Client: What chemical problem does this site on a Terrabacteria group thioredoxin pose for a minibinder?

Target: MVPVTDAELAAALDTGHLVLLDLWAPWCAPCRQVAPVLVSLANRYAGRVKVVKVDVDQNPRTATQFDARSIPTLVLLHRGTTVRTIVGAQPEPVLAGAIDAALASAH

Starting binder: ERRVVVRDGDREIVVRPEEGLPDRVLRLLEERGSRSPRYAAYEEFDGIASSAKILDSLEELREYLEEVERRYAEALR

Computed backbone of the complex, before any changes:
């Protein structure tokens, strides 16, 4: 799971893989609670999904672009286009289901 | 146990919903002399929270606390 800045975002999204973007902050308890789930998903979907994270305190342009007024905010993107936005920490099966649906739609 | 956590800069205020959320938090901020333009807040239940809200003014914080208090009062009914 790779940290990405405002300056790096466009390059990080320029991929043929589905991207799962985690908008988070270090002080955010639910963000820390979902982090192990995101690590597990990054391993489970290696080669098909790229998992990245953006600290909203340090990267306000990205926070504004994705309207990250509640965190964590999890965004699934395909070729730079938002497929799904999920607000709040969720259990792994819920997030895996969203990823599976997004992968099925990305042709 | 239900708690509400309000982040004021790099410090936190922890209150329980039964203590009167908007009034209690605003009084504590006044006692500290806080003039922060930005807050964050979240609810915990037994140490678990699902999301944290970023609040760009004291008015937004008050509105959030009023909504949480309303939901807590409904749950006690």
């Amino acid at each position: 799971m790779v940290p990405v800045t405002d300056a790096e975002l466009a390059a990080a999204l320029d991929t043929g893989h589905l991207v799962l973007l985690d908008l988070w902050a270090p002080w955010c308890a639910p963000c820390r609670q979902v982090a192990p789930v995101l690590v597990s998903l990054a391993n489970r979907y290696a080669g098909r999904v790229k998992v990245v994270k953006v600290d909203v305190d340090q990267n306000p342009r990205t926070a504004t672009q994705f309207d990250a007024r509640s965190i964590p905010t999890l965004v699934l993107l395909h070729r730079g286009t938002t497929v799904r936005t999920i607000v709040g920490a969720q259990p792994e099966p819920v997030l895996a289901g969203a990823i599976d649906a997004a992968l099925a739609s990305a042709h | 146990e239900r708690r509400v956590v309000v982040r004021d800069g790099d410090r936190e205020i922890v209150v329980r919903p039964e203590e009167g959320l908007p009034d209690r938090v605003l009084r504590l901020l006044e006692e500290r002399g806080s003039r922060s333009p930005r807050y964050a807040a979240y609810e915990e239940f037994d140490g678990i929270a699902s999301s944290a809200k970023i609040l760009d003014s004291l008015e937004e914080l008050r509105e959030y606390l009023e909504e949480v208090e309303r939901r807590y009062a409904e749950a006690l009914r």

Consultant: The binder must cover a hydrophobic patch around target W27, P30 and I71 while satisfying exposed backbone groups and the charge of target R69. Initially, binder S50, A52 and I54 form backbone hydrogen bonds with target A89, I71 and R69, respectively, and binder D56 and E60 form salt bridges with that arginine. None of these binders has been made or assayed; structures and outcomes alike are predictions.

Client: What's the verdict on I54Y in the binder?

Consultant: Favourable: predicted binding improves, making this the running best. On the fourth strand, tyrosine keeps isoleucine's packing against target W27 and I71 and its backbone pairing. It also reaches target V56 and R69 and hydrogen-bonds to target D57, suggesting that a ring with a polar tip suits this spot.

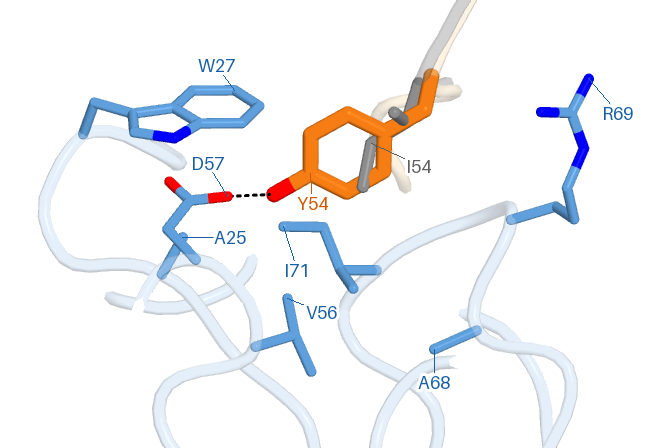
I54Y, with the old side chain gray, the new one orange and target residues blue, including W27, V56, D57 and I71. Throughout, dashed lines are the polar contacts of just the one model drawn; only those that persist from model to model count as bonds in the text.

Client: Is the S50F, A52E variant a poorer binder than the running best?

Consultant: Yes, far poorer by prediction. Both original residues make backbone hydrogen bonds to the target, and the alanine rests against target W27. The variant has no reliable placement. Bulk or buried charge may interfere, but neither substitution is isolated.

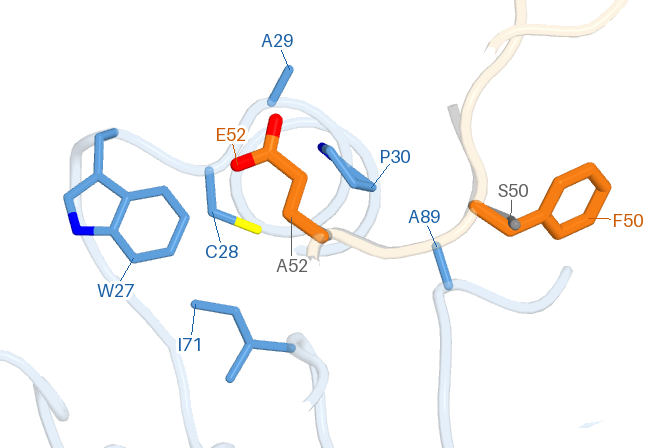
S50F and A52E, with target W27, P30, I71 and A89.

Client: Sort A52T with E60D into a bin: stronger, weaker or no change.

Consultant: Much weaker, as modelled, with no dependable bound arrangement. Branched threonine might crowd alanine's place beside target W27, while the shorter aspartate on the second helix might struggle to reach target R69.

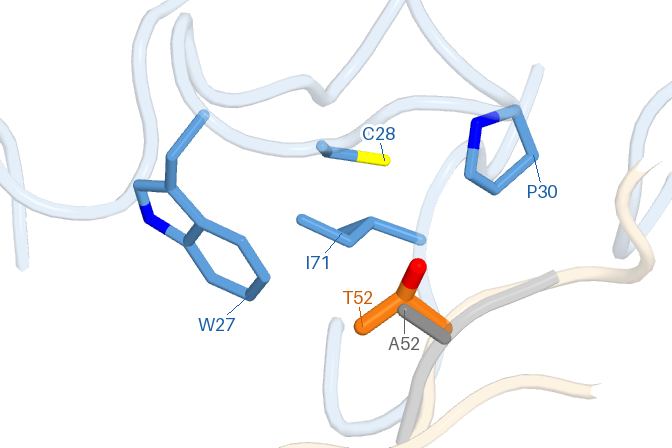
A52T, with target W27, C28, P30 and I71.

Client: What happens if we go with R7K and Y54K?

Consultant: Predicted binding gets much weaker. Both original side chains lie against target W27, and where the lysines would sit is uncertain. Losing tyrosine's broad ring is a plausible cause.

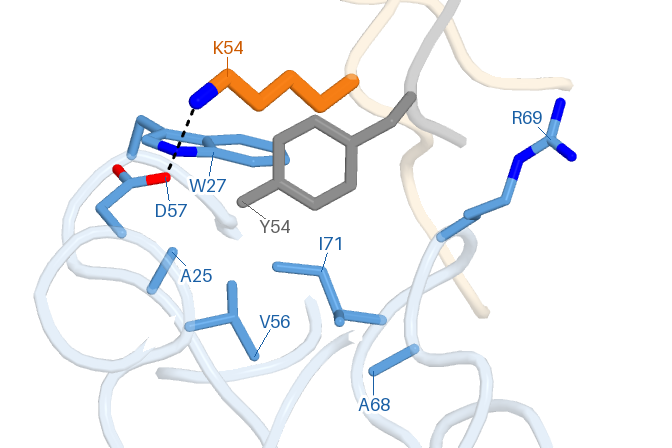
Y54K, with target W27, V56, D57 and R69.

Client: Does R7W with Y42V enhance binding?

Consultant: No, it reduces computed binding. Tryptophan on the first strand meets target W27, as arginine does. On the third strand, valine loses tyrosine's contact with target A29, probably because it is too short.

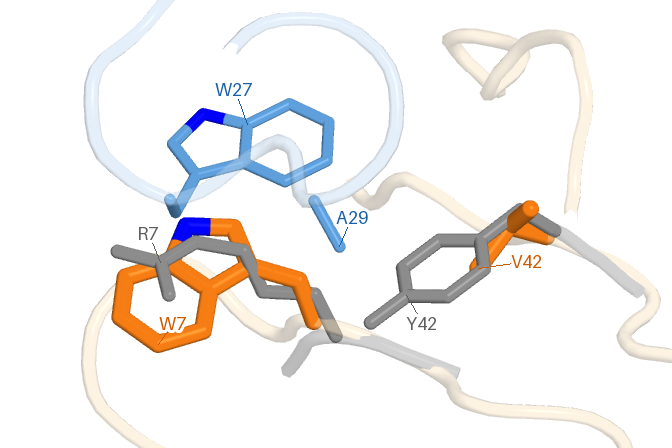
R7W and Y42V, with target W27 and A29.

Client: Say we engineer in S50V and A52W. Gain, loss or no real change?

Consultant: A large predicted loss, and the design finds no convincing fit. Tryptophan may be too big for alanine's space, disrupting the backbone bonds to target I71 and A89, though the loop valine could contribute.

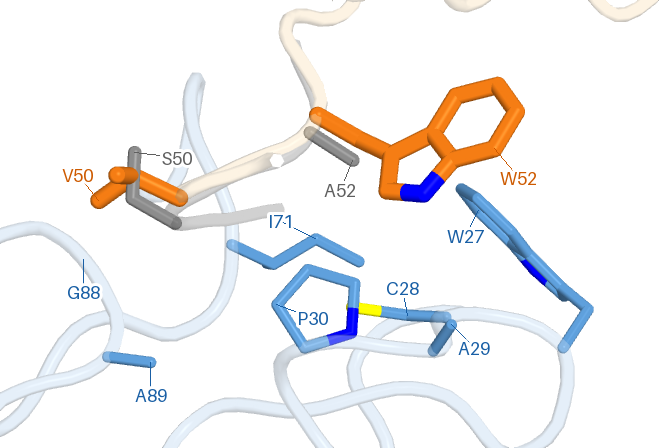
S50V and A52W, with target W27, P30, I71 and A89.

Client: What's the verdict on I48H?

Consultant: Neutral: expected binding is about the same, and the running best stands. Either loop residue only grazes target Q33, so the added polarity presumably has little to act on.

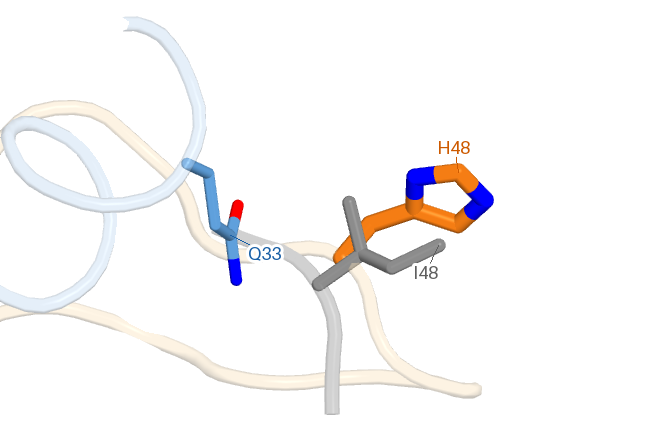
I48H, with target Q33.

Client: Is the R7K, A52V design a poorer binder?

Consultant: Yes, it is predicted to be poorer. Lysine still meets target W27, and valine keeps alanine's contacts while adding target C28 and P30. However, binder Y42 leaves target A29, and binder G47 loses a backbone hydrogen bond to target Q33. The extra bulk may shift the binder.

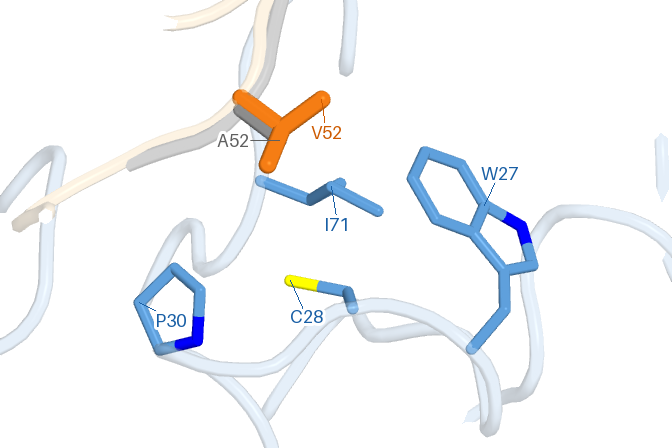
A52V, with target W27, C28, P30 and I71.

Client: Which bin for R7K with A52G: stronger, weaker or no change?

Consultant: Far weaker in the prediction. Glycine keeps the backbone bond to target I71 but loses the packing on target W27, although binder Y54 gains a hydrogen bond to that tryptophan. The previous design shares R7K, so removing alanine's methyl appears costlier than enlarging it to valine.

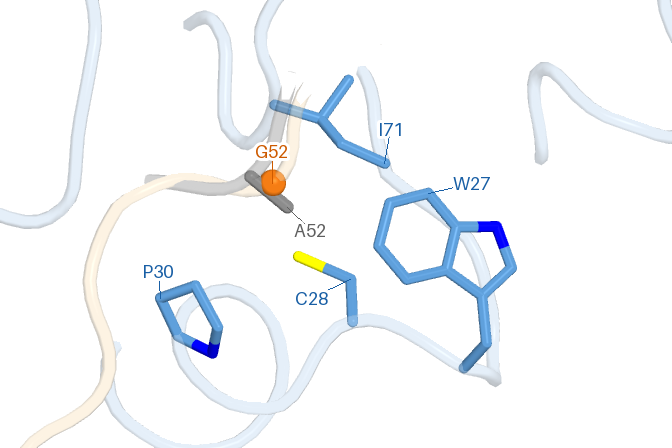
A52G, with target W27, C28, P30 and I71.

Client: What happens to binding with A40F and Y54I?

Consultant: It is expected to fall sharply. Phenylalanine on the third strand touches target W27, as alanine does. Isoleucine holds on to target R69 but lacks tyrosine's contacts with target W27, V56, D57 and I71, which likely explains part of the drop.

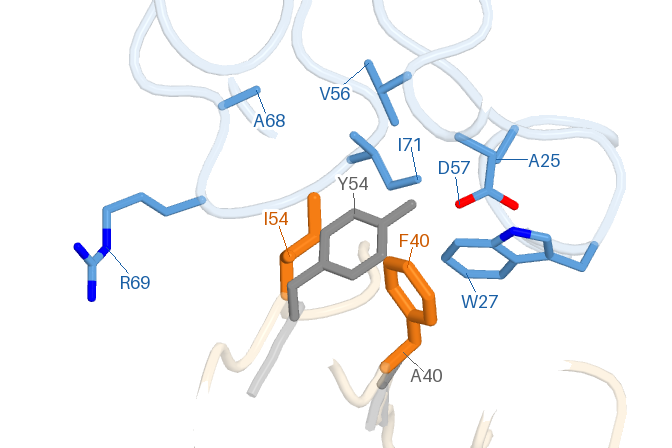
A40F and Y54I, with target W27, V56, D57, R69 and I71.

Client: Does R7G enhance binding?

Consultant: No, modelled binding is reduced. Glycine gives up arginine's packing against target W27, and a new hydrogen bond from binder Y54 to that ring apparently cannot compensate. Arginine's long chain probably helps cover the tryptophan.

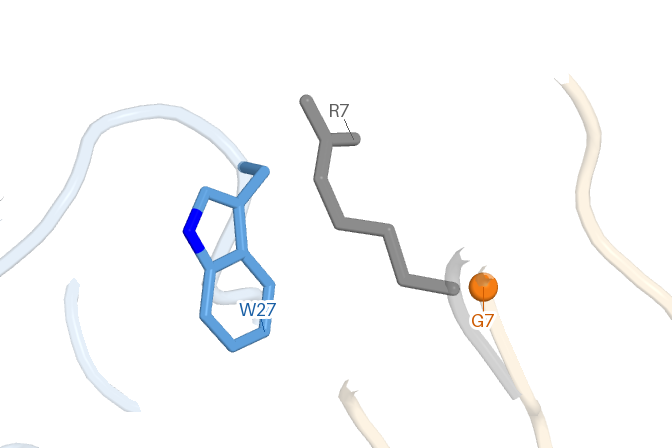
R7G, with target W27.

Client: Say we introduce A40L and E60G. Gain, loss or no real change?

Consultant: A large computed loss. Leucine contacts target C28 and I71 instead of W27, and binder A52 and Y54 also lose that tryptophan. Glycine removes a salt bridge to target R69. Either disruption could matter.

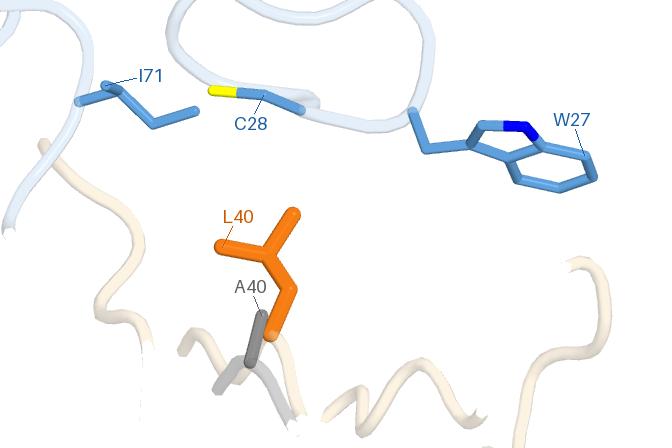
A40L, with target W27, C28 and I71.

Client: What's the verdict on E43P with S51A?

Consultant: Favourable: predicted binding improves, and both substitutions join the running best. Binder position 43, on the third strand, has no lasting target contact either way. The loop alanine, like serine, only brushes target P30, I71, P72 and G88. Binder Y42 gains packing on target W27, perhaps through a subtle change in strand shape, but neither substitution can take sole credit.

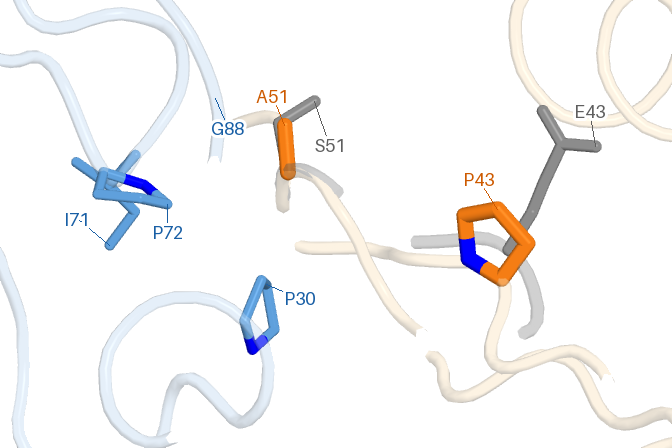
E43P and S51A, with target P30, I71, P72 and G88.

Client: Is the L55A, A75L variant a poorer binder than that?

Consultant: No, it is a better binder by prediction and becomes the running best. The fourth-strand alanine just skims target R69, where leucine has no stable contact, and binder position 75 on the second helix stays off the interface. The contacts don't explain this gain.

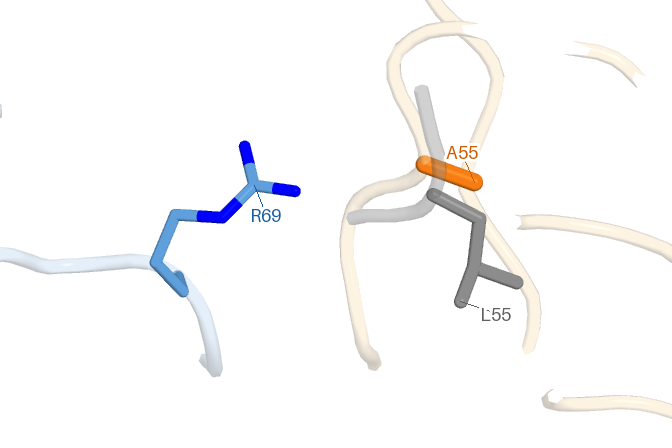
L55A, with target R69.

Client: Sort Y54I alone: stronger, weaker or no change?

Consultant: Much weaker, as computed. Isoleucine retains the backbone pairing and touches target W27 and I71, but forfeits the packing on target V56 and R69 and the hydrogen bond to target D57. Binder Y42 also loses target W27. This substitution isolates the tyrosine's value.

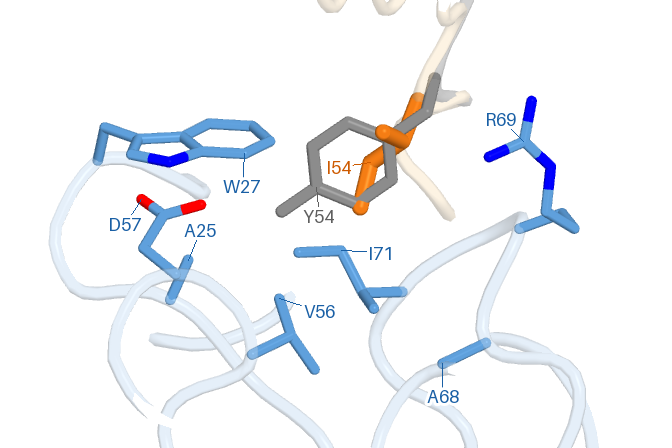
Y54I, with target W27, V56, D57, R69 and I71.

Client: What happens if we go with Y42E?

Consultant: Predicted binding gets far weaker. Glutamate still lies against target A29 and P30 and adds a hydrogen bond to that alanine's backbone, but loses target W27. A carboxylate seems a poor replacement for a ring on this nonpolar surface.

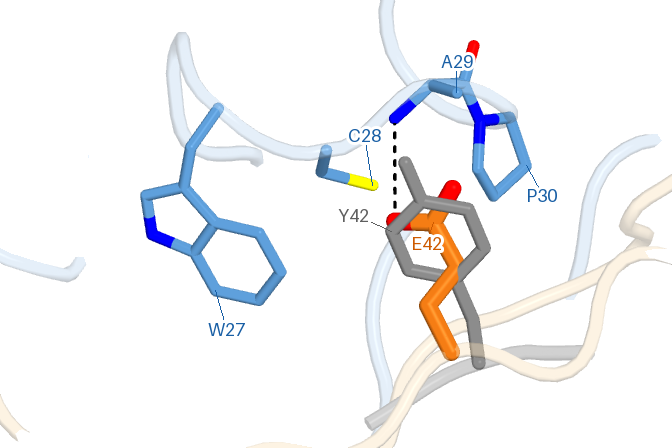
Y42E, with target W27, A29 and P30.

Client: Which design is best overall?

Consultant: The one carrying E43P, S51A, I54Y, L55A and A75L. It is predicted to bind far better than the start, with a confidently modelled interface.

Its sequence: ERRVVVRDGDREIVVRPEEGLPDRVLRLLEERGSRSPRYAAYPEFDGIASAAKYADSLEELREYLEEVERRYAELLR

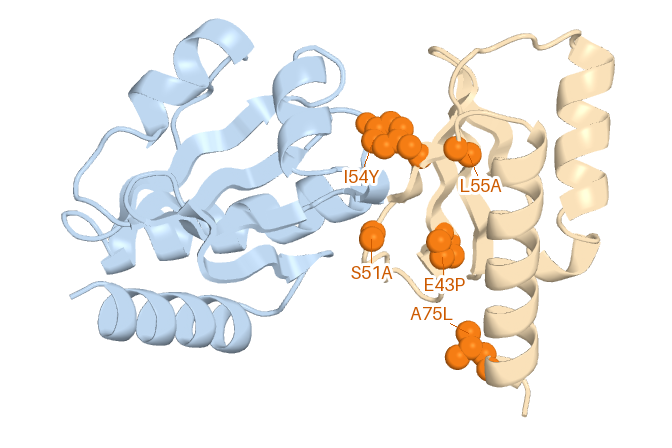
The whole final complex, target pale blue and binder pale orange, with side chains that differ from the start as orange spheres.

Client: So what does this target want from a binder?

Consultant: The predictions favour surrounding target W27 with a long side chain at binder position 7, small alanines at 40 and 52, and tyrosines at 42 and 54, the latter also reaching target D57. Single substitutions support binder R7, Y42 and Y54; the case for the alanines rests on paired changes. The favoured design also keeps backbone hydrogen bonds from binder positions 50, 52 and 54, and acidic residues at 56 and 60 facing target R69.

On the binder, the predictions argue against stripping the side chain from position 7, replacing either tyrosine with a charged or smaller aliphatic residue and, more tentatively, enlarging 40, shortening 60 or putting anything larger or smaller than alanine at 52.